The target is a Fido domain-containing protein from the Patescibacteria group.

Target sequence: MGSDIATLGINNNYSLSFLLANVGAEVERMLNWLQKRDEEQVGRSLARALDLLDRALALNISPGARRELFRLHEVICGQVYNPTLYNVAPETLSKYFLPFALFSRKHS

Starting binder sequence: MNLEEYEKELAALLKFGYFELMADILKKKGISPEEAKEDYIDTLKDIFKDYPELVKEVEEELKKFIKEYYEED

Co-folded model of the target and the binder:
Amino acid sequence: MGSDIATLGINNNYSLSFLLANVGAEVERMLNWLQKRDEEQVGRSLARALDLLDRALALNISPGARRELFRLHEVICGQVYNPTLYNVAPETLSKYFLPFALFSRKHS
Amino acid sequence: MNLEEYEKELAALLKFGYFELMADILKKKGISPEEAKEDYIDTLKDIFKDYPELVKEVEEELKKFIKEYYEED
């Protein structure tokens, strides 16, 4: 696994797009583990995704972006703890992050 | 992929993120589509600081979407 928390912690000047791309990667892993009903791996992927969001919230971002990230945090947690909270297909949640991954790869 | 194709692909994906995820979430929370759009666009402005025309294009497309799908006559 190439994107653990310790590795990202060493490089603490990550951009918002890079952090969101990595949130997306962890969310995709989390959703795959949910399908397989592997609660331990779901918990690990969820924790990593939320840590990345916390790091994004620590950046100097606009109030609108802060509200967006709080909503993403709630949606991601909802997939695990309250799946009827939002009418969001797992695939739709995963696809939200694709443009940030595309942008991050080209400008990284 | 050339630069123009890259920018078109990126804009399409950014529009998808709003339409598919945030609009559905915000109906559940009672937040207006316009407020949701403003928050999303602020996020894109923070990310795409060097690409203001991209953000402007996405914003105009989102305005059209809101008008077509959410506004009452």

All structures and binding outcomes described here were computational predictions, and none was measured.

## Round 1: L13N and L14F

With L13N and L14F in the binder's first helix, the modelled interface deteriorated sharply. L13 had rested against target L98 and P99, whereas asparagine kept only P99. F14 retained leucine's contacts with target P99 and F100. A polar amide probably suited this nonpolar patch poorly, although the bulkier ring may also have contributed.

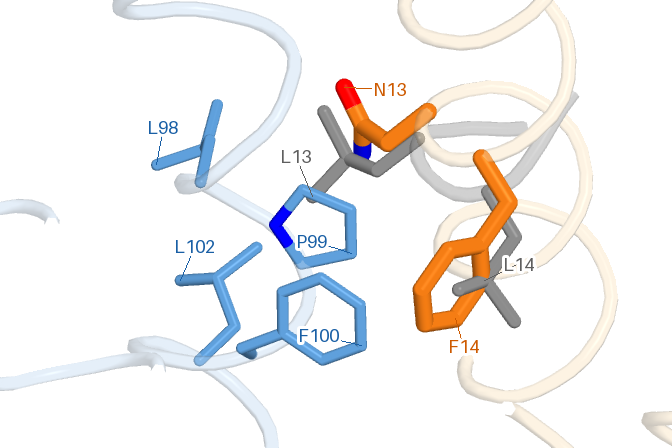
L13N and L14F near target L98, P99 and F100, with old side chains gray, new ones orange and target residues blue. Here and below, any dashes link polar atoms that lie close in one sampled model; the text goes by what most predictions agree on, which may be fewer bonds.

## Round 2: D46S and F48W

The binder carrying D46S and F48W was predicted to bind worse. D46, in the second helix, had touched target I61 and hydrogen-bonded to the side chain and backbone of S62. The shorter serine only grazed this loop. Tryptophan preserved F48's contacts with target F100 and F103, making the lost hydrogen bonds the more visible explanation.

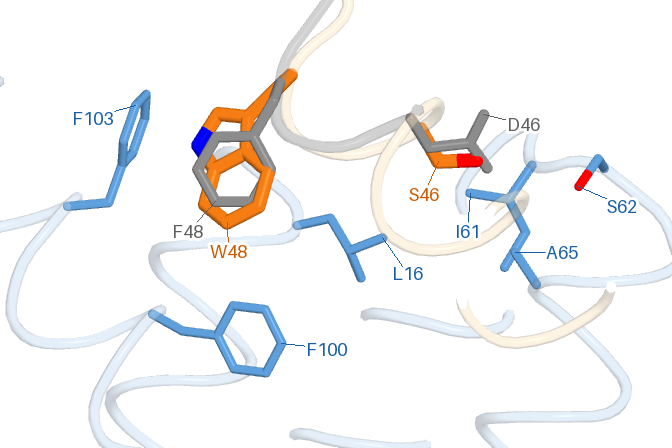
D46S and F48W beside target I61, S62, F100 and F103.

## Round 3: M22Q and I47H

Combining M22Q with I47H made the modelled interaction much weaker. I47 had nestled among target L16, S17, F100 and F103. Histidine lost F103 but hydrogen-bonded to the S17 backbone, while Q22 bonded to target E68, which methionine had scarcely reached. The new bonds may not have repaid the cost of placing polar groups in largely nonpolar surroundings.

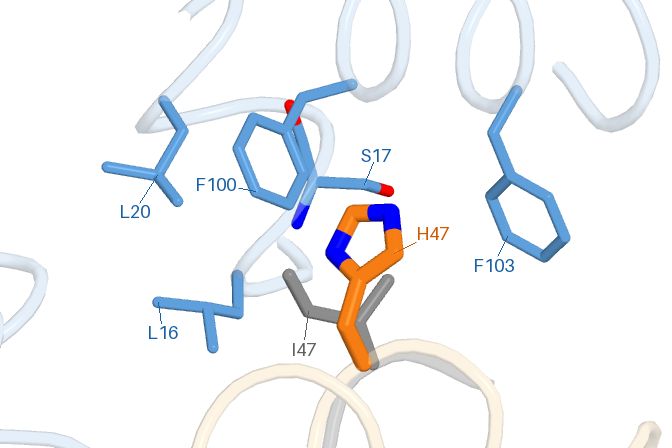
I47H among target L16, S17, F100 and F103.

## Round 4: E20D and I47T

E20D and I47T left predicted binding about the same, and neither was kept. In the first helix, D20 traded glutamate's contact with target T92 for a salt bridge to K95. T47 kept target S17 and F100 but lost L16 and F103. Either the bridge and small gains elsewhere offset that loss, or a small branched residue was tolerable at 47.

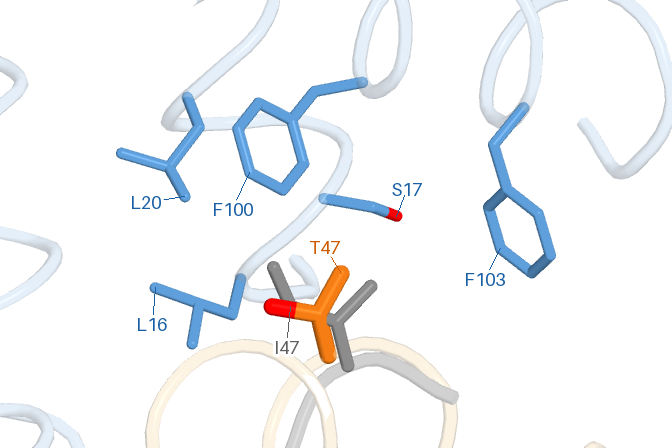
I47T with target L16, S17, F100 and F103.

## Round 5: L21N and D39T

After L21N and D39T, the binder was predicted to bind far worse. No reliable bound arrangement emerged, so the new contacts were unknown. L21 had lain against target V88, L93 and Y96, and D39 had formed salt bridges with target R67 and R71. Removing a hydrophobic anchor together with a complementary charge plausibly undermined the fit.

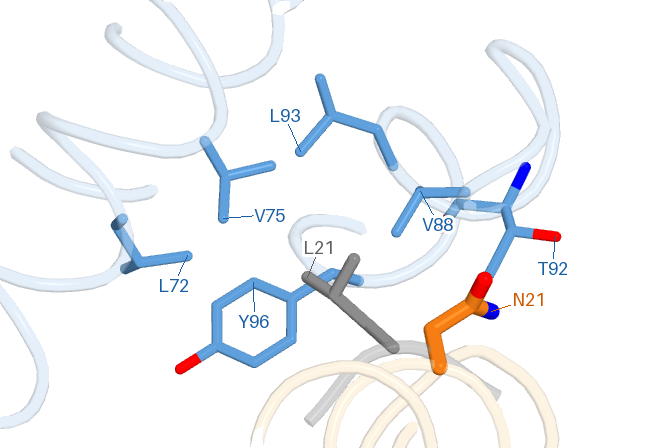
L21N laid onto the earlier design's pose, near target V88, L93 and Y96.

## Round 6: G17F and D39Y

The modelled interface deteriorated greatly with G17F and D39Y. The binder adopted a different pose, in which F17 met target E68, L72, V75 and Y96, where glycine had only brushed Y96. Y39 lay against target P99 and bonded to its backbone, abandoning aspartate's bridges to R67 and R71. The original arrangement may have had no room for these rings.

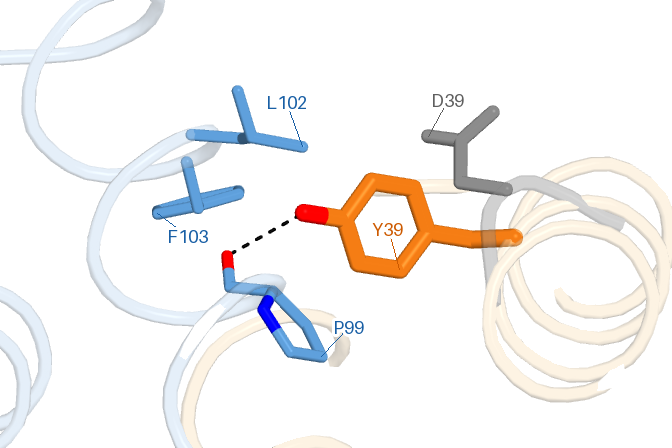
D39Y near target P99, L102 and F103, with the old binder laid onto the new pose.

## Round 7: L10Y and Y51R

L10Y and Y51R weakened the modelled interaction. Y10 kept leucine's contacts with target P99 and F103 and bonded to the P99 backbone, but lost L102. Y51, in a binder loop, had leaned on target F103 and H107 and hydrogen-bonded to the histidine. Arginine made no lasting contact, suggesting that a flexible, charged chain could not replace the ring.

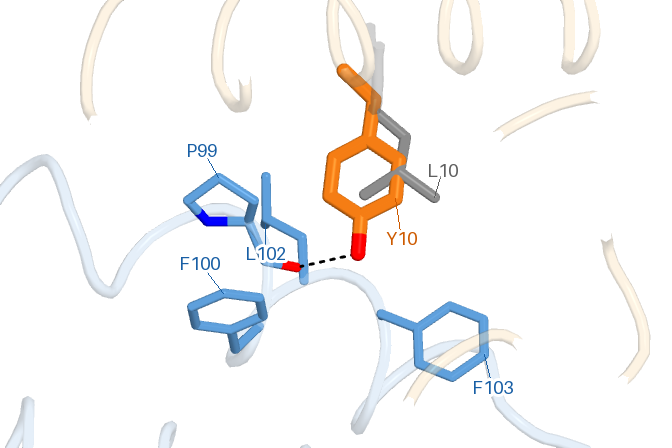
L10Y beside target P99, L102 and F103.

## Round 8: K28R and K29E

With K28R and K29E, at the end of the first helix, the binder was predicted to bind better. R28 preserved lysine's contacts with target L85 and Y86, including the hydrogen bond to the L85 backbone. The charge reversal at 29 replaced a salt bridge to target E74 with one to R71.

Pairing with R71 may have outweighed the repulsion from nearby E74, although neither substitution was tried alone. Both were carried forward in the new running best.

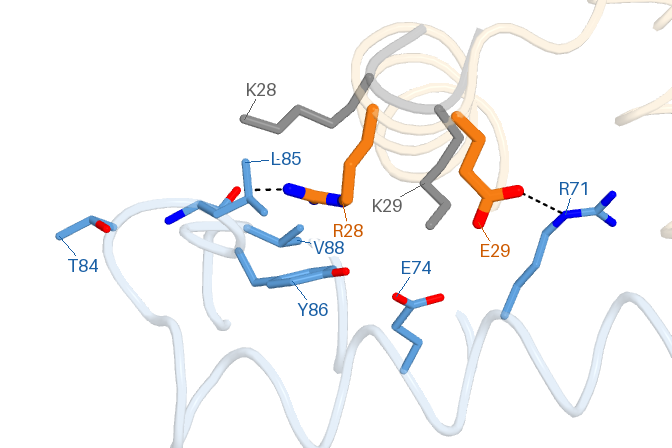
K28R and K29E near target R71, E74, L85 and Y86.

## Round 9: G17F and E20H

Adding G17F and E20H to the running best made the modelled interaction far weaker. The pose shifted, placing F17 against target R71, V75 and Y96. H20 lay by target G64 and E68, giving up glutamate's hydrogen bond to T92, and binder L21 lost target Y96. As in round 6, displacement accompanied G17F, suggesting that glycine's small size let the helix sit close.

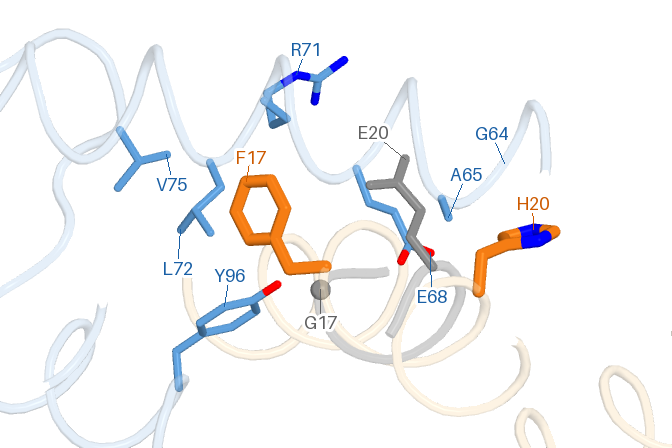
G17F and E20H near target G64, E68, R71, V75 and Y96, with the old binder laid onto the new pose.

## Round 10: L14M and D39E

A large deterioration of the modelled interface followed L14M and D39E. Methionine kept leucine's contact with target P99 but lost F100. E39 retained the salt bridge to target R71 but not the one to R67. Both substitutions preserved the general chemistry, so side-chain shape and length probably mattered.

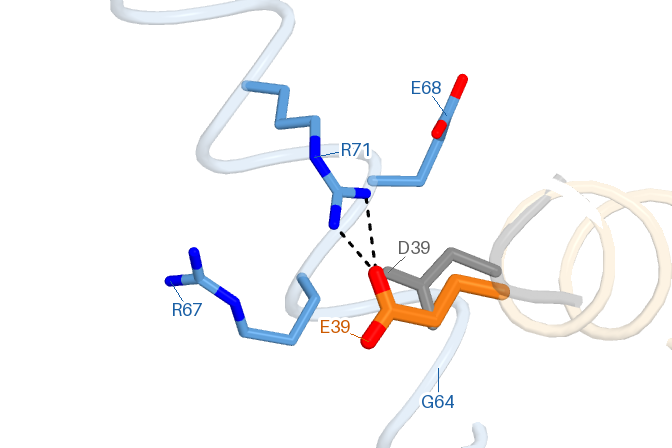
D39E beside target G64, R67 and R71.

## Round 11: Y18R and R28L

The variant with Y18R and R28L was predicted to bind much worse. It could not be placed on the target with any certainty. In the running best, Y18 had touched target Y96, and R28 had hydrogen-bonded to the backbone of target L85. Losing the aromatic contact or the side-chain hydrogen-bond donor could have been responsible.

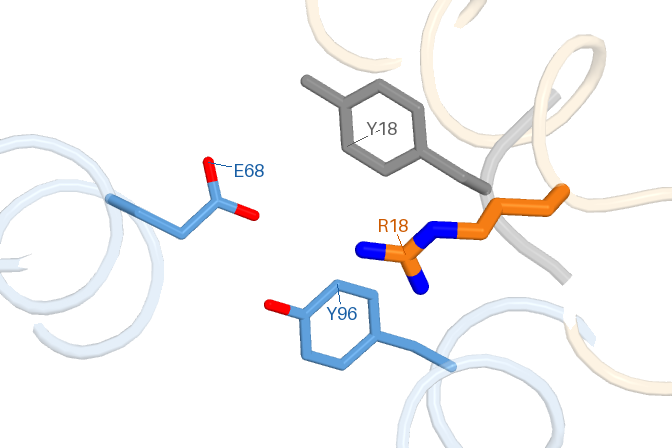
Y18R laid onto the earlier design's pose, near target E68 and Y96.

## Round 12: L10V and I47V

The modelled interaction grew weaker with L10V and I47V. Valine at 10 only skimmed target P99, on which leucine had rested. V47 kept target L16, S17 and F100 but lost F103. Since T47 had also lost F103 without an overall penalty, the shorter reach at 10 may have mattered more, though the partner substitutions differed.

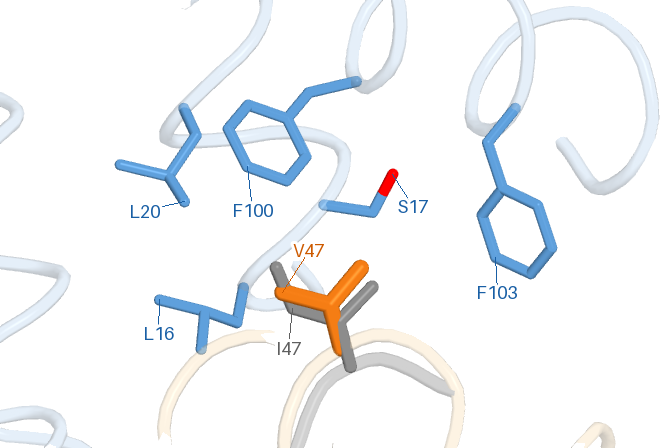
I47V among target L16, S17, F100 and F103.

## Round 13: D39E and D46E

Lengthening two binder aspartates through D39E and D46E gave worse predicted binding. This time E39 kept the bridges to target R67 and R71, but brought its negative charge close to E68. E46 still bonded to the backbone of target S62 but lost the bond to its side chain. Aspartate seemed to position these charges more precisely.

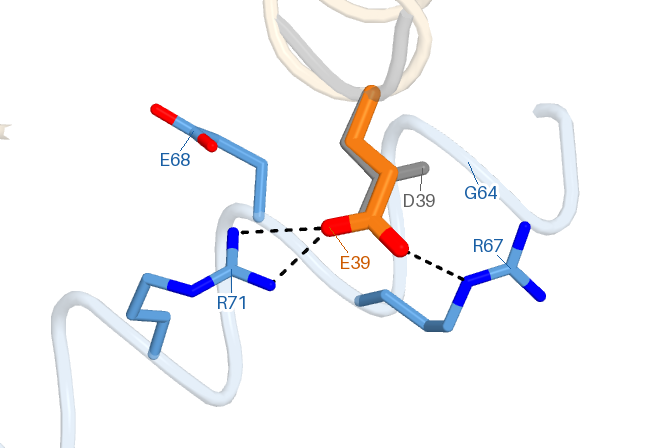
D39E near target R67, E68 and R71.

## Round 14: T43L and E61S

The modelled interface improved with T43L and E61S. In the second helix, T43 had touched target A65 and E68. Leucine kept those contacts and reached L16, L20 and L69, while binder L21 gained target V75. Position 61, in the binder's third helix, had no persistent target contact before or after.

Filling a leucine-lined hollow with a larger nonpolar side chain was the likeliest explanation, although T43L was not tested separately. Both substitutions joined the running best.

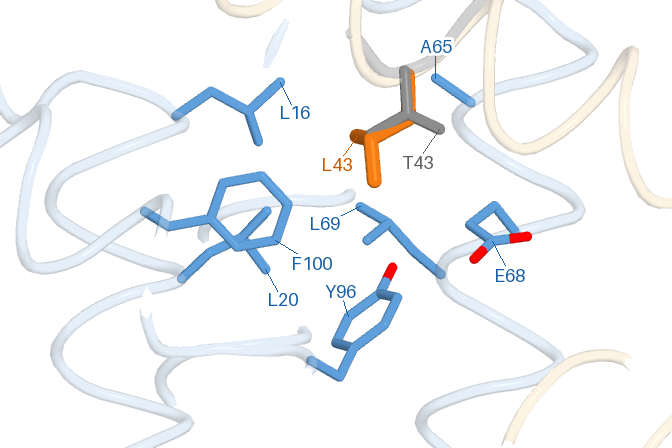
T43L among target L16, L20, A65, E68 and L69.

## Round 15: D39R and I47M

D39R and I47M produced a weaker modelled interaction than the new running best. R39 replaced aspartate's salt bridges to target R67 and R71 with a positive charge beside R67, which probably repelled it. M47 reached target L20 but lost F103, and binder L44 lost target F100.

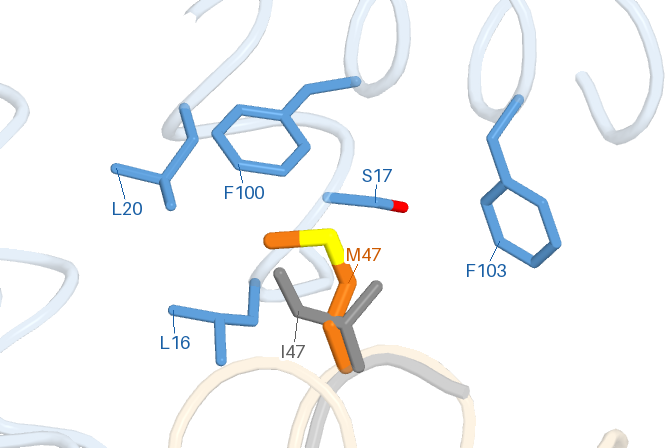
I47M with target L16, S17, L20, F100 and F103.

## Round 16: L21F and I25T

With L21F and I25T, the modelled interface deteriorated. F21 kept leucine's contacts with target V75 and Y96 and added L72. T25, however, lost isoleucine's contact with target R71, and binder E29 exchanged its R71 salt bridge for a hydrogen bond to Y86. Disturbing the contacts around R71 may have cost more than the ring gained.

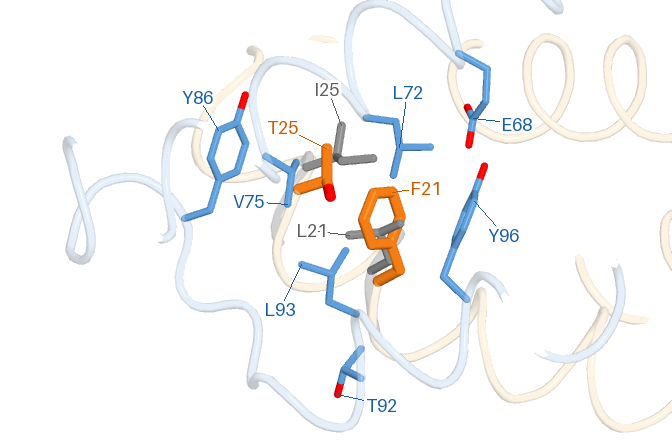
L21F and I25T near target L72, V75, Y86 and Y96.

## Round 17: I25T and I47A

The pairing of I25T with I47A was predicted to bind far worse. T25 again lost target R71 and only brushed Y86. A47 still touched target L16, S17 and F100, but not F103. The pose shifted, separating binder Y6 from target H107 and binder E20 from target T92. The larger decline than in round 16, which shared I25T, suggested that alanine left the site at 47 underfilled.

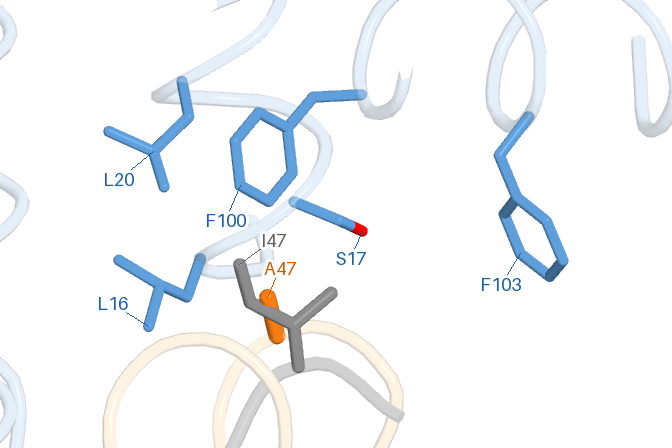
I47A among target L16, S17, F100 and F103.

## The resulting design

The best design overall came from round 14 and carried K28R, K29E, T43L and E61S. It was predicted to bind better than the starting binder, with a confidently modelled interface.

Final binder sequence: MNLEEYEKELAALLKFGYFELMADILKREGISPEEAKEDYIDLLKDIFKDYPELVKEVEESLKKFIKEYYEED

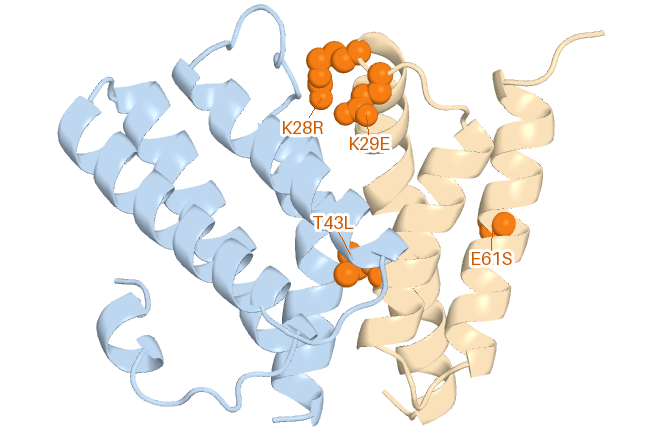
The whole final complex, with the target pale blue, the binder pale orange and side chains that differ from the start shown as orange spheres.

## What the predictions favored

The predictions favored a broad nonpolar interface. Binder L10, L13 and L14 covered target L98, P99 and F100, and L21 met V75 and Y96. L43 filled the hollow formed by target L16, L20 and L69, while I47 lay between L16, F100 and F103. Aromatic binder residues completed the surface: Y18 and Y40 at target Y96, F48 at F100 and F103, and Y6 and Y51 at H107.

Around this core, the favored polar residues matched their partners in charge and length. Binder D39 paired with target R67 and R71, and D46 hydrogen-bonded to S62. E29 also paired with target R71, supported by I25, while R28 lay along target L85 and Y86.

The changes to avoid, by these predictions, were a ring at binder position 17, replacement of aspartate at 39 or 46, and most shortening or polar replacement of the hydrophobic anchors, with T47 tolerated alongside D20. Because substitutions always came in pairs, these preferences remained inferences about the individual positions.